The target is an archaeal VapC9 PIN-like domain-containing protein, with this sequence: MDLIIDACGWTAAVDASVNLDHALLPLVGRPTWLVPEGVREELSAIDLQRRGLLLALLDQRATVVEAPEAGLHPDDHIVDLAVQRRAATLTVDRGLKGRLIQAGCPVIEVVDGHRLRRIDP

The starting binder is a nanobody, numbered sequentially along its chain: QVQLQQSGGGLVQAGGSLRLSCAASGRTSSIKITGWFRQAPGKEREFVGGILLSYNFTTYADSVRGRFTISRDDAKATVYLQMNSLKPEDTAVYYCATASSVLSLDDEKDYDIWGQGTQVTVSS

Nothing here is measured in the lab: the structures and binding effects are all computational predictions.

The first variant makes the mutation L103E in the binder's CDR3 loop, and it roughly ties with the starting design on predicted affinity. Neither version can be placed on the target with confidence, so there are no reliable contacts to compare between the greasy leucine and the charged glutamate. The starting design remains the baseline, the best design so far.

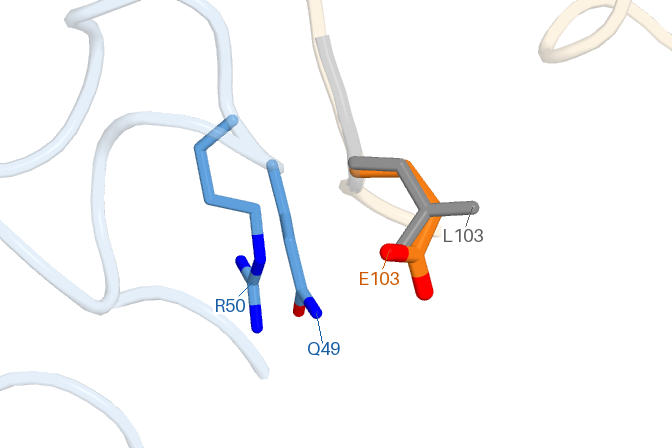
L103E beside target Gln49 and Arg50, with the old side chain in gray, the new one in orange and target residues in blue. Throughout, dashed lines are the polar contacts of just the one model drawn; some don't hold up in repeat predictions, and the text doesn't count them.

Pairing K32T in CDR1 with Y55K in CDR2 is predicted to weaken binding. One loop loses a positive charge, while the other gains one in place of an aromatic ring. With the binding geometry still uncertain, contacts cannot explain the drop, and neither mutation is kept.

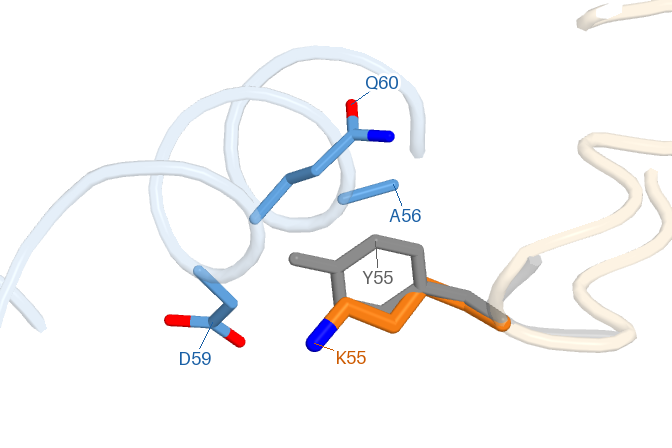
Y55K near target Ala56, Asp59 and Gln60, with the old binder laid onto the new pose.

The variant combining F57Y in CDR2 with D107Q in CDR3 is expected to be better able to bind the target. A well-defined complex now appears: binder Tyr57 lies against the target's helical residues Leu53, Ala56, Leu57 and Gln60, and binder Gln107 rests against target Arg51. Tyrosine may suit a surface that mixes greasy and polar groups, but the gain could come from either mutation. Both enter the baseline.

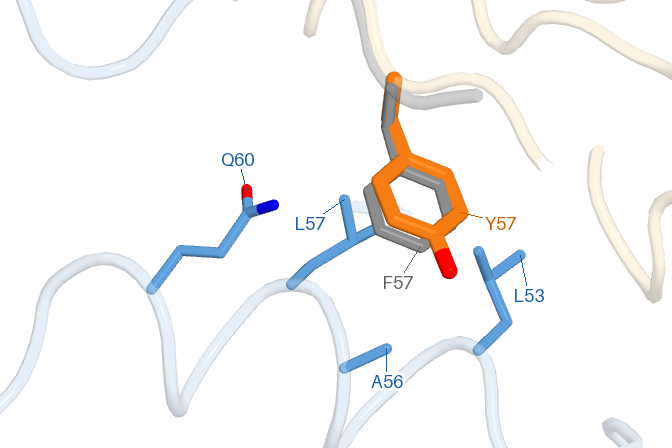
F57Y with target Leu53, Ala56, Leu57 and Gln60.

Against this baseline, the variant with S54Y in CDR2 and V102L in CDR3 loses heavily on predicted affinity. In the baseline, binder Ser54 hydrogen-bonds to the backbone of target Ser17, and the backbone of binder Val102 hydrogen-bonds to target Arg50. Both replacements are larger, and the nanobody no longer docks convincingly. Crowding at either site is a plausible cause, and the pair is dropped.

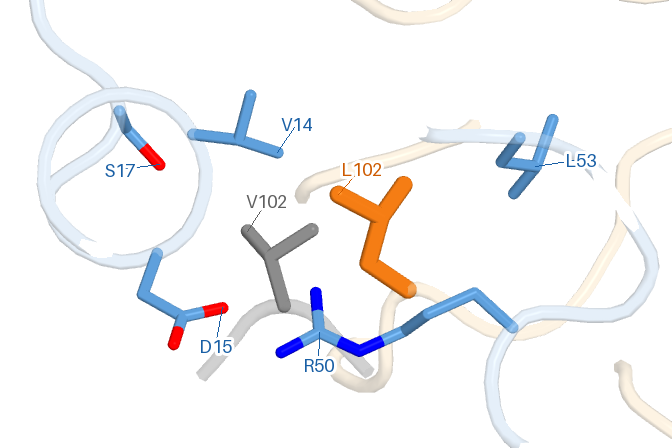
V102L with target Val14, Asp15, Ser17, Arg50 and Leu53.

Together, K32R in CDR1 and S104R in CDR3 sharply weaken modelled binding. Binder Lys32 normally sits against target Ser17, and binder Ser104 against target Arg51, but the variant has no clear placement. An arginine at 104 could repel the target's arginine, or the broader head group at 32 could fit poorly. The two effects cannot be separated, and neither mutation stays.

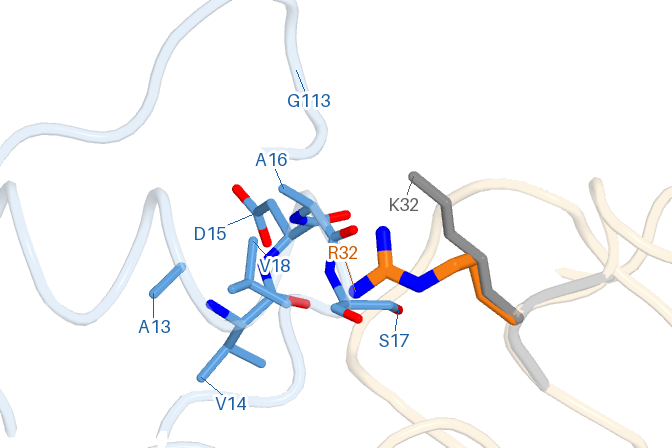
K32R laid onto the earlier design's pose, near target Ala13 through Val18 and Gly113.

Y55T, in CDR2, is expected to leave the binder much less able to bind. Binder Tyr55 reaches across target Val14, Ser17, Val18 and Leu57, and hydrogen-bonds to the Val18 backbone. With threonine, the complex becomes uncertain. A short, branched side chain probably cannot cover this largely hydrophobic patch as an aromatic ring does, so the baseline stands.

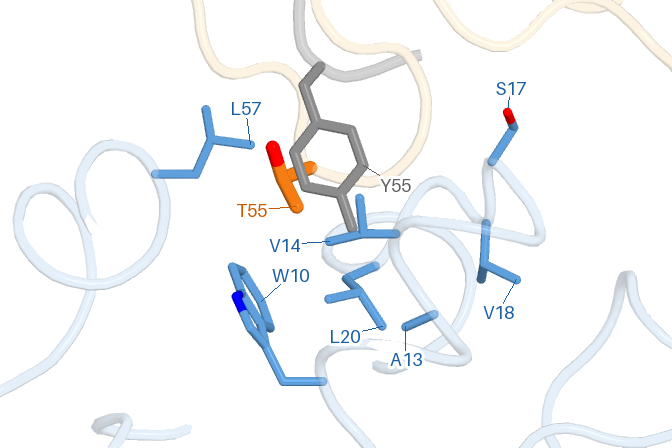
Y55T among target Trp10, Val14, Ser17, Val18, Leu20 and Leu57.

Compared with the baseline, the CDR1 variant K32E loses by a wide margin on computed affinity. It reverses the charge of the lysine that touches target Ser17, and no dependable binding mode remains. Repulsion from nearby target Asp15 is one possible reason, as is the loss of lysine's long reach. Lysine stays.

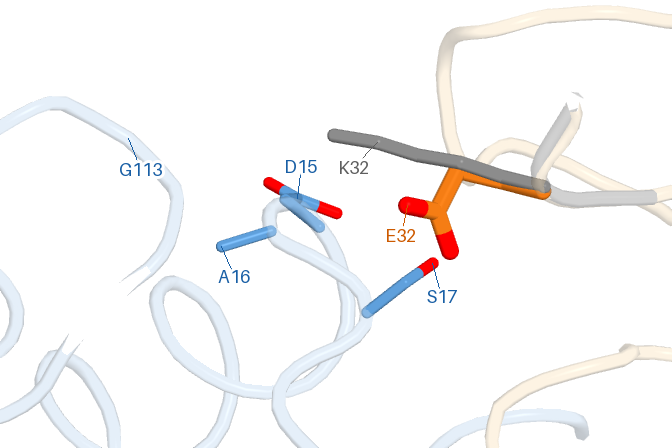
K32E laid onto the earlier design's pose, with target Asp15, Ala16, Ser17 and Gly113.

Y55F, in CDR2, greatly strengthens predicted binding. Removing the hydroxyl costs the hydrogen bond to target Val18, and the ring stops pressing on target Ser17 and Val18. It keeps target Val14 and Leu57, however, and now meets Leu20 and Arg61 as well.

The likely lesson is that this patch prefers a purely hydrophobic ring. A buried hydroxyl has to give up its water, and a hydrogen bond does not always repay that cost. Phe55 joins the baseline.

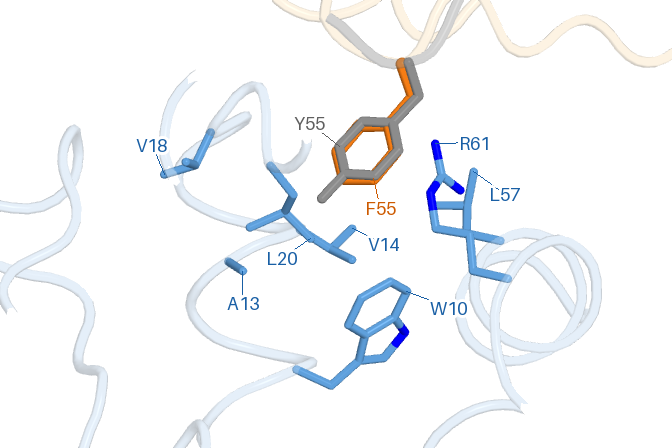
Y55F among target Trp10, Val14, Val18, Leu20, Leu57 and Arg61.

The CDR3 variant D106P is predicted to be far less able to bind the target. Binder Asp106 lies against target Arg51 and forms a salt bridge with it, whereas the proline version finds no convincing position. Beyond removing the charge, proline restricts the backbone and lacks an amide hydrogen, which may distort the loop. It is set aside.

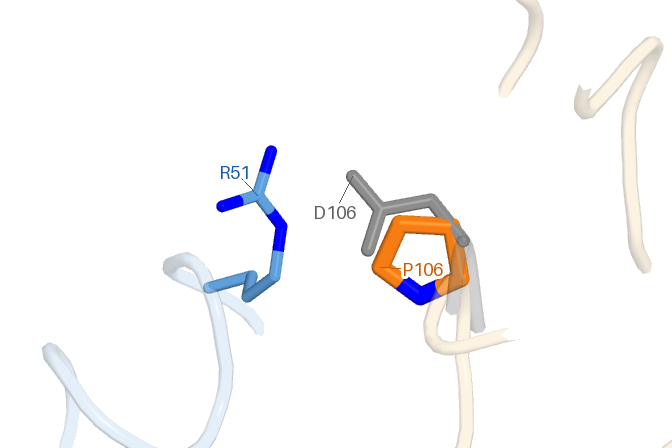
D106P laid onto the earlier design's pose, beside target Arg51.

At the same position, D106R roughly ties with the baseline on predicted affinity. The salt bridge disappears, and the new arginine only grazes target Arg51. Elsewhere, binder Gln107 gains a hydrogen bond to Arg51, binder Val102 loses its backbone bond to target Arg50, and binder Phe55 trades target Arg61 for Trp10. These shifts may offset one another, and the salt bridge appears dispensable. Without a gain, the baseline keeps Asp106.

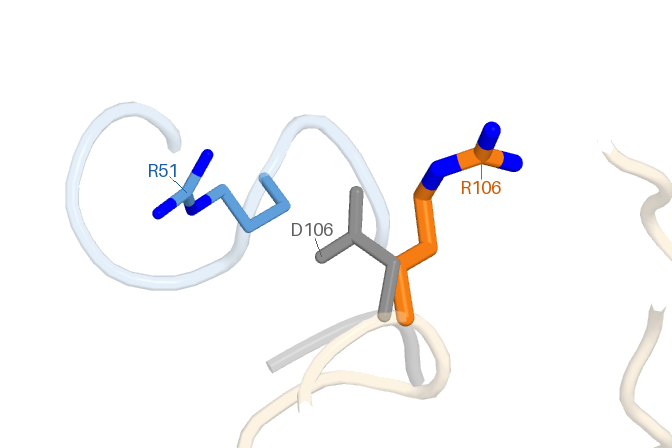
D106R beside target Arg51.

D106G weakens computed binding severely. Glycine leaves no side chain to meet target Arg51, and the nanobody's placement becomes unreliable. Since arginine is tolerated here, the lost negative charge is an unlikely explanation by itself. More plausibly, CDR3 needs a residue with ordinary backbone behavior, with glycine too flexible and proline too constrained. The mutation is discarded.

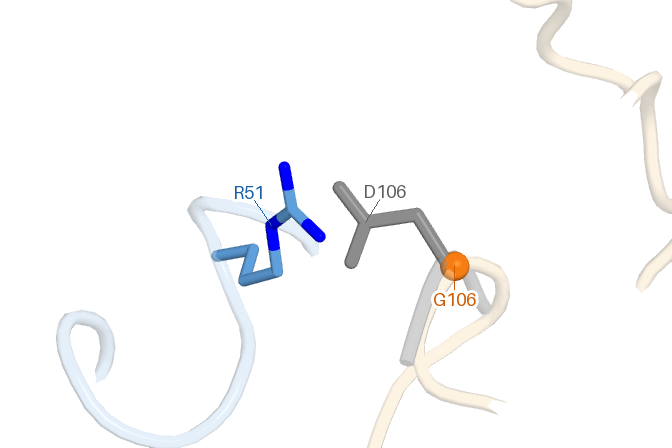
D106G beside target Arg51.

One residue earlier in CDR3, L105S is expected to leave the nanobody much less able to bind. Binder Leu105 makes a hydrophobic contact with target Leu53, which binder Tyr57 also touches. The serine version yields no trustworthy complex, probably because a small polar side chain cannot cover that greasy surface. Leucine is retained.

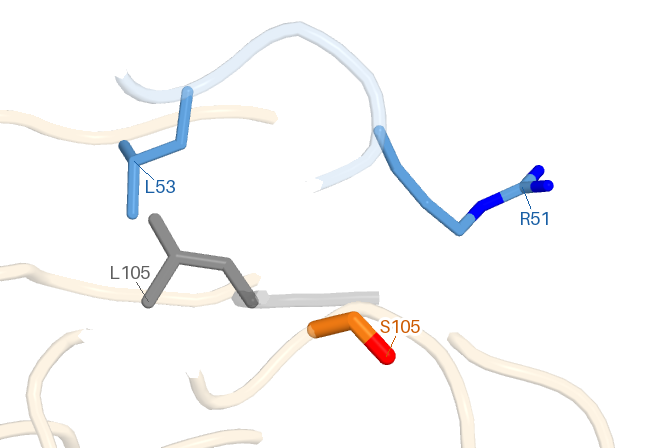
L105S laid onto the earlier design's pose, with target Arg51 and Leu53.

Against the baseline, the CDR3 variant V102M loses badly on modelled affinity. Binder Val102 holds target Arg50 through a backbone hydrogen bond, which methionine could in principle also make, so that contact does not explain why the docking becomes uncertain. Perhaps valine's compact, branched shape steadies the loop or fits where a longer chain cannot. Valine stays.

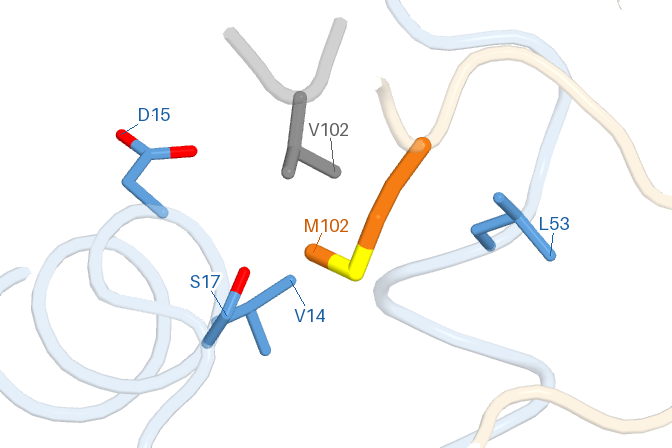
V102M with target Val14, Asp15, Ser17 and Leu53.

V102Q, at the same site, greatly weakens predicted binding. The defined complex, with its backbone bond to target Arg50, again gives way to an uncertain one, and the mutation is dropped. Polar glutamine and greasy methionine fare alike, which suggests that shape matters more than polarity. The earlier pair containing V102L fits that reading, though it does not isolate the leucine.

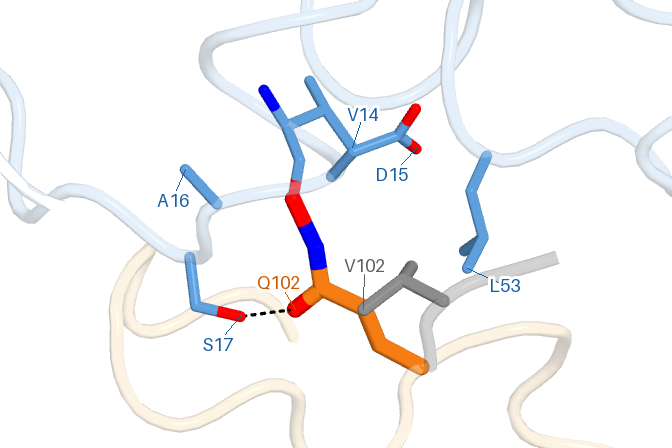
V102Q with target Val14, Asp15, Ala16, Ser17 and Leu53.

The CDR2 variant S54T is predicted to be about as able to bind as the baseline. Threonine preserves serine's contact with target Ser17 and the hydrogen bond to its backbone, and adds a bond to its side chain. Meanwhile, binder Phe55 picks up target Trp10 and lets go of Arg61. There seems to be room for an extra methyl group, but no net benefit, so Ser54 remains.

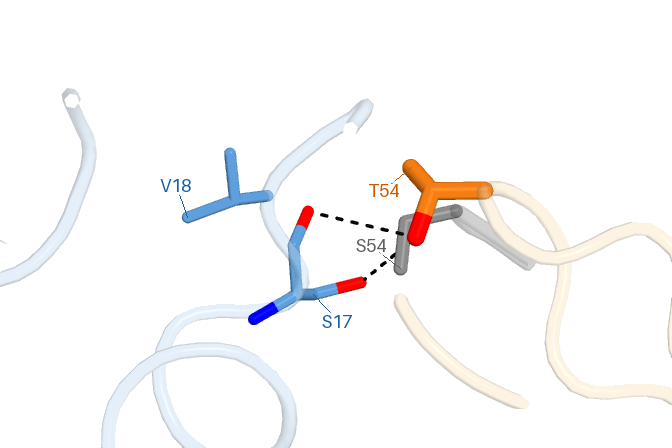
S54T beside target Ser17 and Val18.

Made again on the current baseline, the CDR3 mutation L103E wins on predicted affinity. Binder Leu103 only brushes target Arg50 and Leu53, while Glu103 forms a backbone hydrogen bond to Arg50. Binder Phe55 also gains target Trp10 and keeps its other partners. Glutamate may suit this arginine-rich neighborhood better than an underused leucine, although no salt bridge from it appears.

The same mutation made no clear difference in the starting design, so its value seems to depend on the rest of the interface being in place. Glu103 is carried forward.

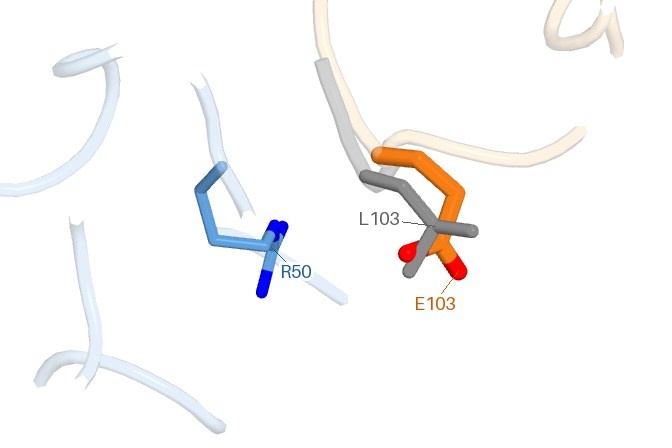
L103E beside target Arg50.

Combining K32N in CDR1 with L52D in CDR2 sharply weakens computed binding. In the baseline, binder Lys32 touches target Ser17 and hydrogen-bonds to the backbone of target Ala16, while binder Leu52 rests on target Leu57. The variant cannot be positioned reliably. Asparagine may be too short for that bond, and aspartate would put a charge against a hydrophobic residue. Either could be responsible, and neither is kept.

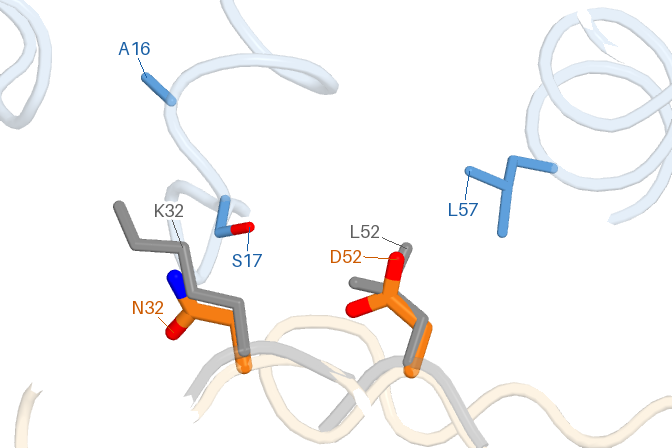
K32N and L52D laid onto the earlier design's pose, with target Ala16, Ser17 and Leu57.

S54A, in CDR2, is expected to leave the binder about as able to bind as before. Alanine still nestles against target Ser17 but cannot hydrogen-bond to its backbone. With serine, threonine and alanine all performing similarly, small size appears to matter more here than the hydroxyl. The baseline is unchanged.

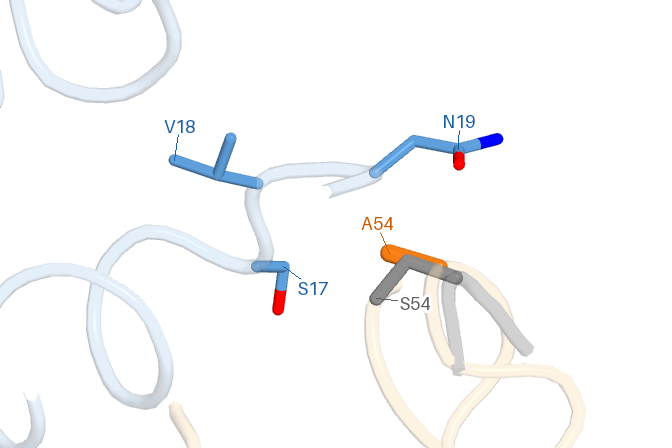
S54A beside target Ser17, Val18 and Asn19.

The best design overall carries Y55F, F57Y, L103E and D107Q. It has a confidently modelled interface and is predicted to bind far better than the starting nanobody.

Its sequence is: QVQLQQSGGGLVQAGGSLRLSCAASGRTSSIKITGWFRQAPGKEREFVGGILLSFNYTTYADSVRGRFTISRDDAKATVYLQMNSLKPEDTAVYYCATASSVESLDQEKDYDIWGQGTQVTVSS

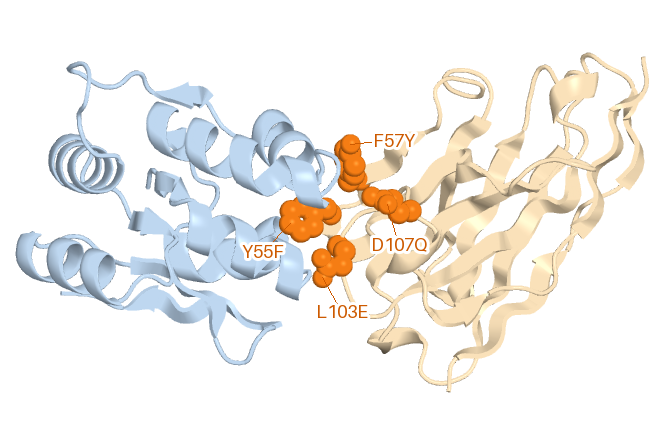
The whole final complex, with the target in pale blue, the binder in pale orange and side chains that differ from the start as orange spheres.

For this target, the predictions favor a hydrophobic center with polar contacts around it. Binder position 55 does best as phenylalanine, its ring lying among target Trp10, Val14, Leu20, Leu57 and Arg61. Binder Leu52, Tyr57 and Leu105 extend that cover over the target helix bearing Leu53 and Leu57, though the benefit of Tyr57 is seen only together with Gln107.

Beside target Ala16 and Ser17, the predictions favor lysine at binder position 32 and a small residue at 54. Target Arg50 is held by the backbones of binder positions 102 and 103, where compact valine and glutamate do best. Binder Ser104, Asp106 and Gln107 gather around target Arg51, where the salt bridge looks optional.

The changes to avoid, by these predictions, are small polar residues at binder positions 55 or 105, a negative charge at 32, longer side chains at 102, and proline or glycine at 106.